The starting design is a nanobody that sits across a helix, a loop and a strand of its target, the Stress responsive A/B Barrel Domain from Pseudomonadota. All structures and binding outcomes here are predicted, not measured.

Target: MIRHIVMWQVRGDTAQEKRISGERVKEAFEGLRGRIPGMRHLEIGIDTSTVDYACDVVLVSDFESREALEAYANHPEHLRVRQQLGDVRTARYQVDYEVSQPITSSLVSSVSPAAEASDANA

Starting nanobody: EVQLVESGGGLVQAGGSLRLSCAASGFTSSDPFDYWYRQAPGKQRVVVASILINGFTYYSNSVKGRFTISRDNAKNTVYLQMNSLKPEDTAVYYCAREEEKGPRISFHWGQGTQVTVSS

In silico complex, binder last:
């Protein structure tokens, strides 16, 4: 499973203008929910930090495979979001990485014997 | 400097065809998005079609099957072939390009070309 994280800076000369722009980005990407094949998680957050090096908006998504992530890039619904947003995004930073299965069912691993092979590695 | 220059607009009778061109210069992005938008009198500007450098395309429902977007990478030119034109296609048509340079995103508009479809 591939975790795809994107952070944007958005247009705006004031905090309020950036907030409005950030909400436009969030609303547009929320419209993708349930419409992208192989997307297993979608979260869009608006930055609330006060540091001057912060980005304005984050997208956190999970894709079942690299192929699903590549197909997303050209998906008609994703292209519609780009068209809808026009010039609102001014910078993009991205990290993609493989994620292990959730290990919450193995929270007892520190107190359990290592009795069997497990696919629940992090 | 980056520049987008539209051409090919004009007056045409309903049922006719026009081909719009958008010549791009000064861009260095390896994977730009190119768009055609239109703005009818008294209405907001809306997307008509878009194309990636790899040839993937999108069309709004109002033009699907009648309009074709294409790209000549050697000439750095984007086209909109408009067939079976209707009076409701009357609008100013705008070329646009989204470009990424490092982390920076920029979105550029042409000045527009008028298309008028008479009944």
């Amino acid at each position: 499973m591939i975790r795809h994280i994107v952070m944007w800076q958005v247009r705006g000369d004031t905090a309020q203008e950036k907030r409005i722009s950030g909400e436009r980005v969030k609303e547009a990407f929320e419209g993708l929910r349930g419409r992208i094949p192989g997307m297993r998680h979608l979260e869009i957050g608006i930055d609330t930090s006060t540091v001057d090096y912060a980005c304005d908006v984050v997208l956190v998504s999970d894709f079942e495979s690299r192929e699903a992530l590549e197909a997303y890039a050209n998906h008609p619904e994703h292209l519609r979001v780009r068209q809808q947003l026009g010039d609102v995004r001014t910078a993009r930073y991205q990290v993609d990485y493989e994620v292990s299965q959730p290990i919450t069912s193995s929270l007892v691993s520190s107190v359990s014997p290592a009795a069997e092979a497990s696919d629940a590695n992090a | 400097e980056v520049q987008l220059v539209e051409s090919g607009g004009g007056l045409v009778q309903a049922g006719g065809s026009l081909r719009l061109s958008c010549a791009a210069s000064g861009f260095t992005s390896s994977d730009p998005f190119d768009y055609w938008y239109r703005q009818a009198p008294g209405k907001q500007r809306v997307v008509v079609a878009s194309i990636l450098i790899n040839g993937f395309t999108y069309y709004s429902n109002s033009v699907k099957g009648r309009f074709t977007i294409s790209r000549d990478n050697a000439k750095n030119t984007v086209y909109l072939q408009m067939n079976s034109l209707k009076p409701e296609d009357t609008a100013v048509y705008y070329c646009a390009r989204e470009e990424e340079k490092g982390p920076r995103i920029s979105f550029h508009w042409g000045q527009g070309t008028q298309v008028t479809v008479s009944s």

Numbering runs sequentially along each chain rather than following an antibody scheme. On the helical side, the binder's Tyr35, Val47, Ser50 and Tyr58 gather around target Gln83, while binder Phe33 and Glu98 engage target Arg82. In CDR3, Pro103 and Ile105 form backbone hydrogen bonds with the target strand, Glu100 makes a salt bridge with target Arg92, and Phe107 covers the target loop.

## Variant 1: Tyr35Trp, Pro103Lys

Together, Tyr35Trp and Pro103Lys are predicted to weaken binding relative to the baseline, the best design so far. In the baseline, Tyr35 in CDR1 rests on target Gln83 and Pro103 on target Tyr93. The variant cannot be placed reliably, so neither the bulkier ring nor the added charge can be singled out.

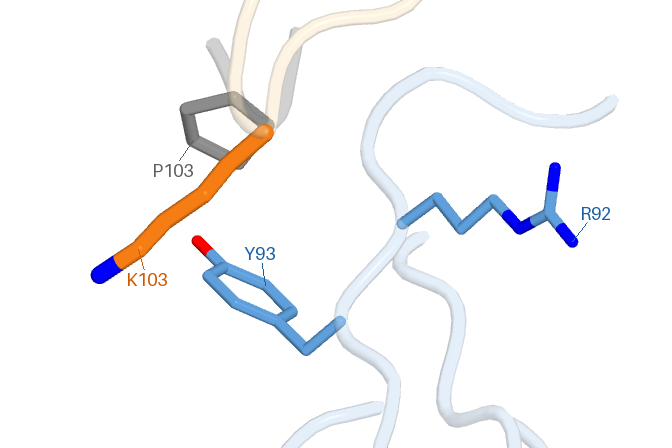
Pro103Lys beside target Arg92 and Tyr93, with the old side chain gray, the new one orange and target residues blue. The close-ups each come from a single predicted structure, whose polar contacts are dashed; the discussion ignores those that don't recur across predictions.

## Variant 2: Tyr35Arg

Tyr35Arg leaves predicted binding about the same and is not kept. Packing against target Gln83 gives way to a hydrogen bond with the backbone of target Arg82, apparently an even trade.

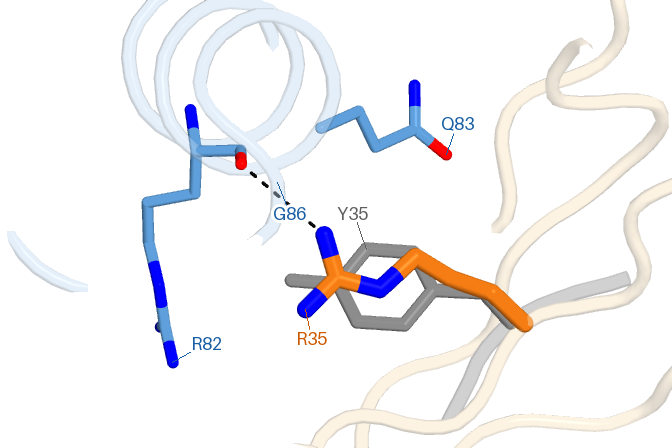
Tyr35Arg with target Arg82, Gln83 and Gly86.

## Variant 3: Pro103Tyr

Pro103Tyr makes little difference to expected affinity, and the baseline stands. Tyrosine keeps the backbone hydrogen bond to target Arg92 and the contact with Tyr93, so neither requires proline's rigid ring. Binder Glu100 gains a salt bridge to target Arg82, without evident benefit.

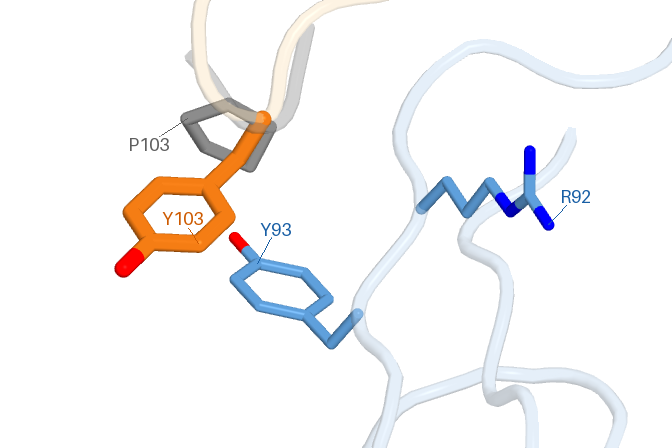
Pro103Tyr with target Arg92 and Tyr93.

## Variant 4: Tyr58Gln, Pro103Glu, Arg104Gln

Combining Tyr58Gln, Pro103Glu and Arg104Gln is expected to reduce affinity. In CDR2, position 58 leaves target Gln83 to lie against Pro76 and Leu79 and hydrogen-bond to the backbone of Pro76 and Arg80. Binder Glu103 preserves proline's contacts, and position 104 only grazes the strand before and after. These contacts do not explain the loss.

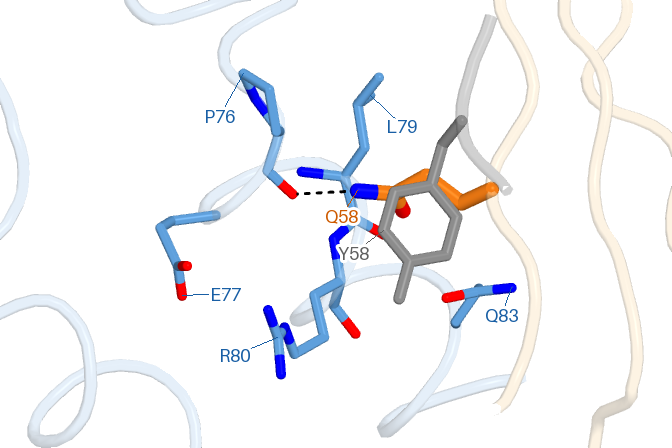
Tyr58Gln with target Pro76, Leu79, Arg80 and Gln83.

## Variant 5: Phe56Ile, Pro103Glu

With Phe56Ile and Pro103Glu, predicted binding is essentially unchanged, and neither is kept. Phe56 in CDR2 spans target Asn74, Pro76 and Leu79, whereas the smaller isoleucine reaches only Asn74. Binder Glu103 retains the hydrogen bond to target Arg92, which runs through the backbone and needs no particular side-chain group.

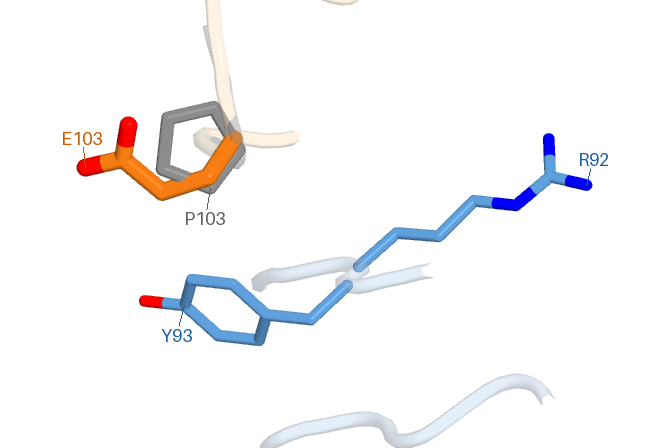
Pro103Glu with target Arg92 and Tyr93.

## Variant 6: Ile105Leu

Ile105Leu is predicted to be neutral, so isoleucine stays. Both side chains lie along target Arg89, Thr90, Ala91 and Arg92, with the same backbone hydrogen bond to Thr90. The site seems indifferent to where this aliphatic chain branches.

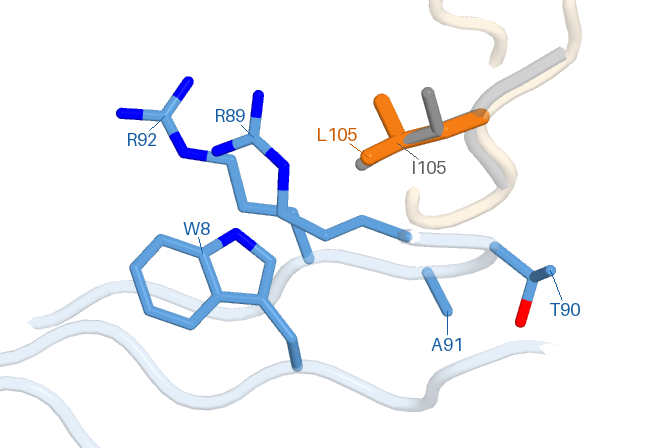
Ile105Leu with target Trp8 and Arg89 through Arg92.

## Variant 7: Tyr35Ser, Ile105Phe

Tyr35Ser with Ile105Phe brings a predicted loss, and no dependable binding arrangement emerges. Serine removes the ring that meets target Gln83, and phenylalanine may be too bulky for isoleucine's place on the strand. Either mutation, or both, could be responsible.

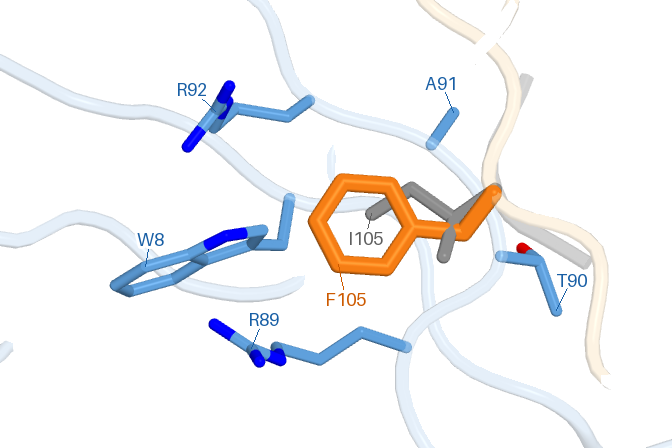
Ile105Phe with target Trp8 and Arg89 through Arg92.

## Variant 8: Phe33Leu, Phe107Leu

Phe33Leu and Phe107Leu leave expected affinity level with the baseline, which is retained. In CDR1, Leu33 still leans on target Arg82. Binder Leu107 keeps target Asp87 but loses Gly86. Smaller hydrophobic side chains appear adequate at both positions.

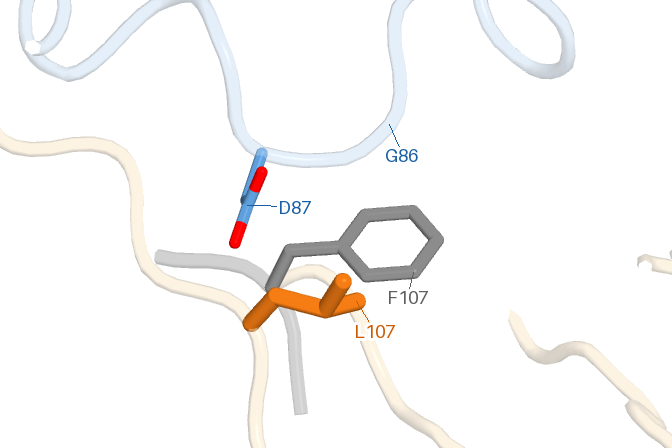
Phe107Leu with target Gly86 and Asp87.

## Variant 9: Ile105Met

Ile105Met has no clear effect on predicted binding and is not adopted. Methionine reproduces the packing from target Arg89 to Arg92 and the backbone bond to Thr90, suggesting that a medium-sized nonpolar side chain is enough.

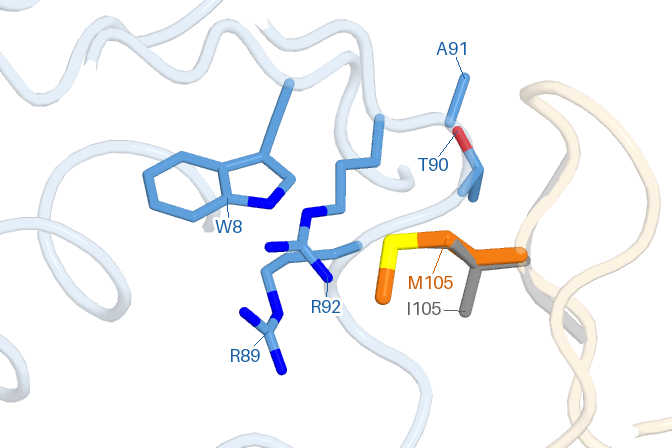
Ile105Met with target Trp8 and Arg89 through Arg92.

## Variant 10: Phe33Val, Glu98Trp, Phe107Leu

With Phe33Val, Glu98Trp and Phe107Leu, predicted binding is weaker, and the nanobody's placement is uncertain. Tryptophan cannot replace Glu98's salt bridge to target Arg82, and valine offers that arginine less surface than Phe33 does. Since Phe107Leu is tolerated in variant 8, the changes around Arg82 are the likelier cause, though neither is isolated.

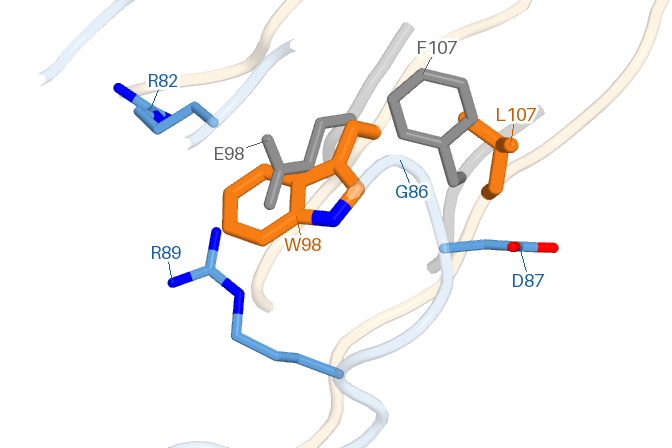
Glu98Trp and Phe107Leu with target Arg82, Gly86, Asp87 and Arg89.

## Variant 11: Thr57Ala, Tyr58Glu

Thr57Ala and Tyr58Glu are predicted to strengthen binding, and both enter the baseline. Position 57 in CDR2 has no consistent target contact in either form, while position 58 shifts from target Gln83 to Leu79. A negative charge might suit a helix bearing Arg80 and Arg82, but Glu58 shows no salt bridge, and the contacts leave the pair's gain unexplained.

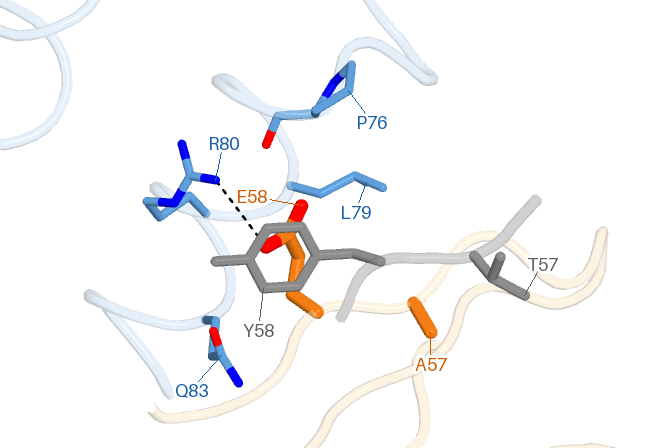
Tyr58Glu and Thr57Ala with target Pro76, Leu79, Arg80 and Gln83.

## Variant 12: Ile105Asp

Ile105Asp is expected to reduce affinity sharply, and no convincing complex is predicted. Target Arg89 and Arg92 might seem to invite an acid, but isoleucine meets this stretch through packing and a backbone bond. Aspartate probably sacrifices that nonpolar contact and pays to shed the water around its charge.

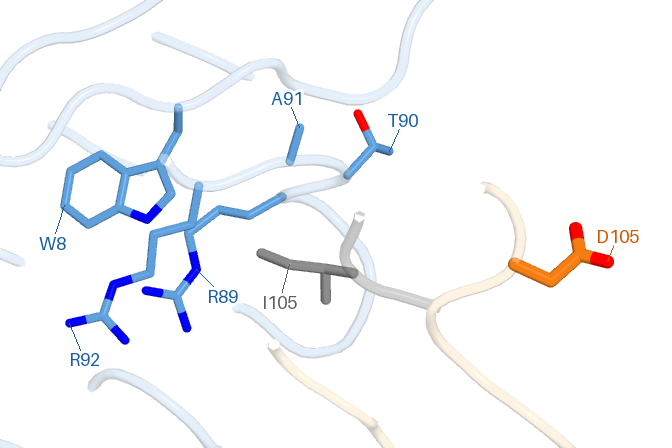
Ile105Asp, overlaid on the baseline's pose, with target Trp8 and Arg89 through Arg92.

## Variant 13: Phe56Met

Phe56Met is predicted to boost binding and is carried forward. In the baseline from variant 11, Phe56 touches only target Asn74. Methionine keeps that contact and recovers Pro76 and Leu79, plausibly because its flexible, unbranched chain follows the helix surface more closely.

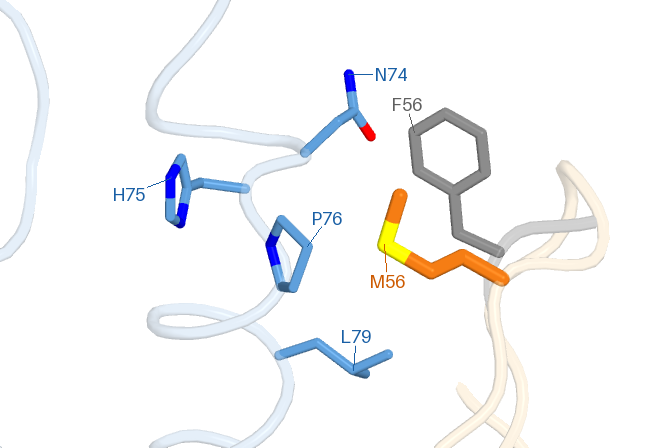
Phe56Met with target Asn74, His75, Pro76 and Leu79.

## Variant 14: Tyr35His, Glu58Arg, Arg104Gln

Tyr35His, Glu58Arg and Arg104Gln together are expected to enhance affinity, and all join the baseline. Binder Glu58 by now lies against target Leu79, Arg80 and Gln83, with its backbone bonded to Gln83. Arginine keeps these contacts and adds a hydrogen bond to Gln83, despite bringing a like charge near Arg80.

Binder His35 gives up tyrosine's contacts with target Arg82 and Gln83, Gln104 only brushes the strand, and Met56 loses target Pro76. The added hydrogen bond may help, but no single mutation can take the credit.

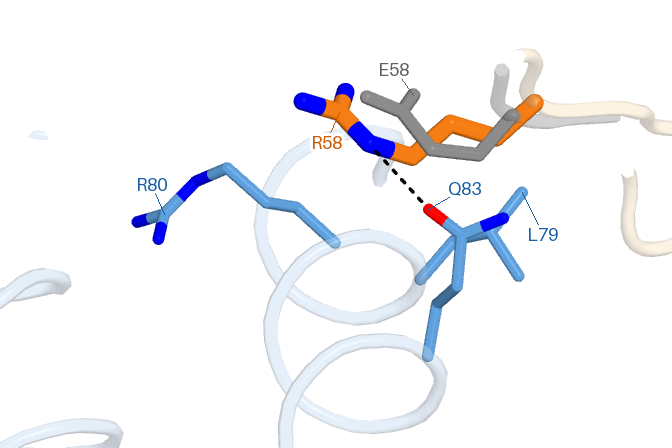
Glu58Arg with target Leu79, Arg80 and Gln83.

## Variant 15: Glu100Asn, Ile105Ser, Phe107Ser

Glu100Asn, Ile105Ser and Phe107Ser produce a large predicted loss, with no reliable placement on the target. They remove the charge that pairs with target Arg92 and the hydrophobic side chains covering the strand and loop. This fits an anchoring role for CDR3, although the individual costs cannot be separated.

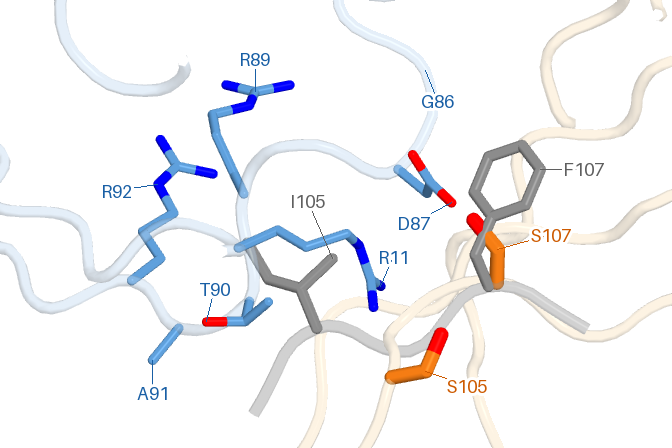
Ile105Ser and Phe107Ser, overlaid on the baseline's pose, with target Gly86, Asp87 and Arg89 through Arg92.

## Variant 16: Ala57Met, Phe107Asn

Ala57Met with Phe107Asn is predicted to diminish binding greatly. Position 57 merely skims target Leu79 either way. Binder Asn107 keeps target Asp87 but loses Gly86, and binder Phe33 loses target Gln83. Leucine also gives up Gly86 in variant 8 without apparent cost, so polarity at 107 is a likelier explanation than that contact alone. An effect of Met57 remains possible.

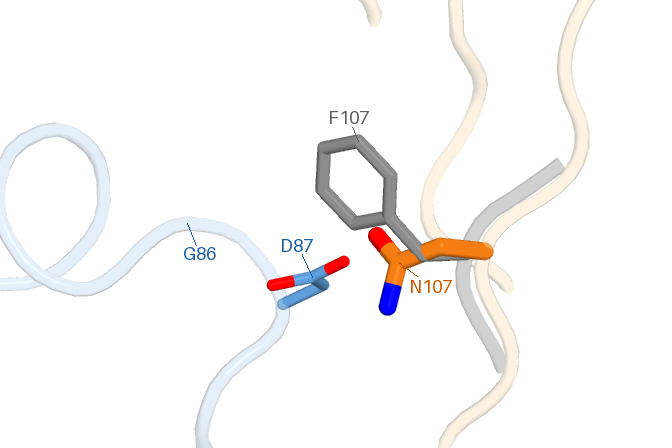
Phe107Asn with target Gly86 and Asp87.

## The resulting design

The best design is variant 14, carrying Tyr35His, Phe56Met, Thr57Ala, Tyr58Arg and Arg104Gln relative to the start. Its predicted binding is far stronger than the starting design's, and its interface is modelled with confidence.

Final nanobody: EVQLVESGGGLVQAGGSLRLSCAASGFTSSDPFDHWYRQAPGKQRVVVASILINGMARYSNSVKGRFTISRDNAKNTVYLQMNSLKPEDTAVYYCAREEEKGPQISFHWGQGTQVTVSS

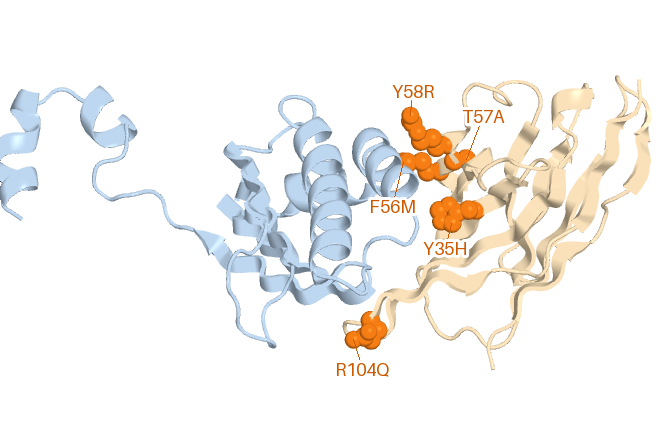
The whole final complex, with the target pale blue, the binder pale orange and side chains that differ from the start as orange spheres.

## What this target wants

Along the target strand, the predictions favor a CDR3 that pairs its backbone with Thr90 and Arg92 and carries a medium-sized nonpolar side chain at 105: isoleucine, leucine or methionine. Phenylalanine or leucine at binder position 107 suits the adjacent loop. Binder Glu98 and Glu100 supply salt bridges to target Arg82 and Arg92 and look worth keeping, though neither is mutated alone.

On the helix, the predictions favor methionine at binder position 56 and accept phenylalanine or leucine at 33. The best design surrounds target Gln83 with binder Phe33, Val47, Ser50 and Arg58, while binder Leu52 and Asn54 meet target Leu79 and Asn74, respectively. Both glutamate and arginine at 58 feature in predicted gains, so no charge preference is established. Position 35 needs no steady contact, and 103 accepts tyrosine or glutamate with its backbone bond intact.

The clearest thing to avoid is aspartate at 105. Combinations that put small polar residues at 105 or 107, phenylalanine at 105, or tryptophan at 35 or 98 are also predicted to weaken binding.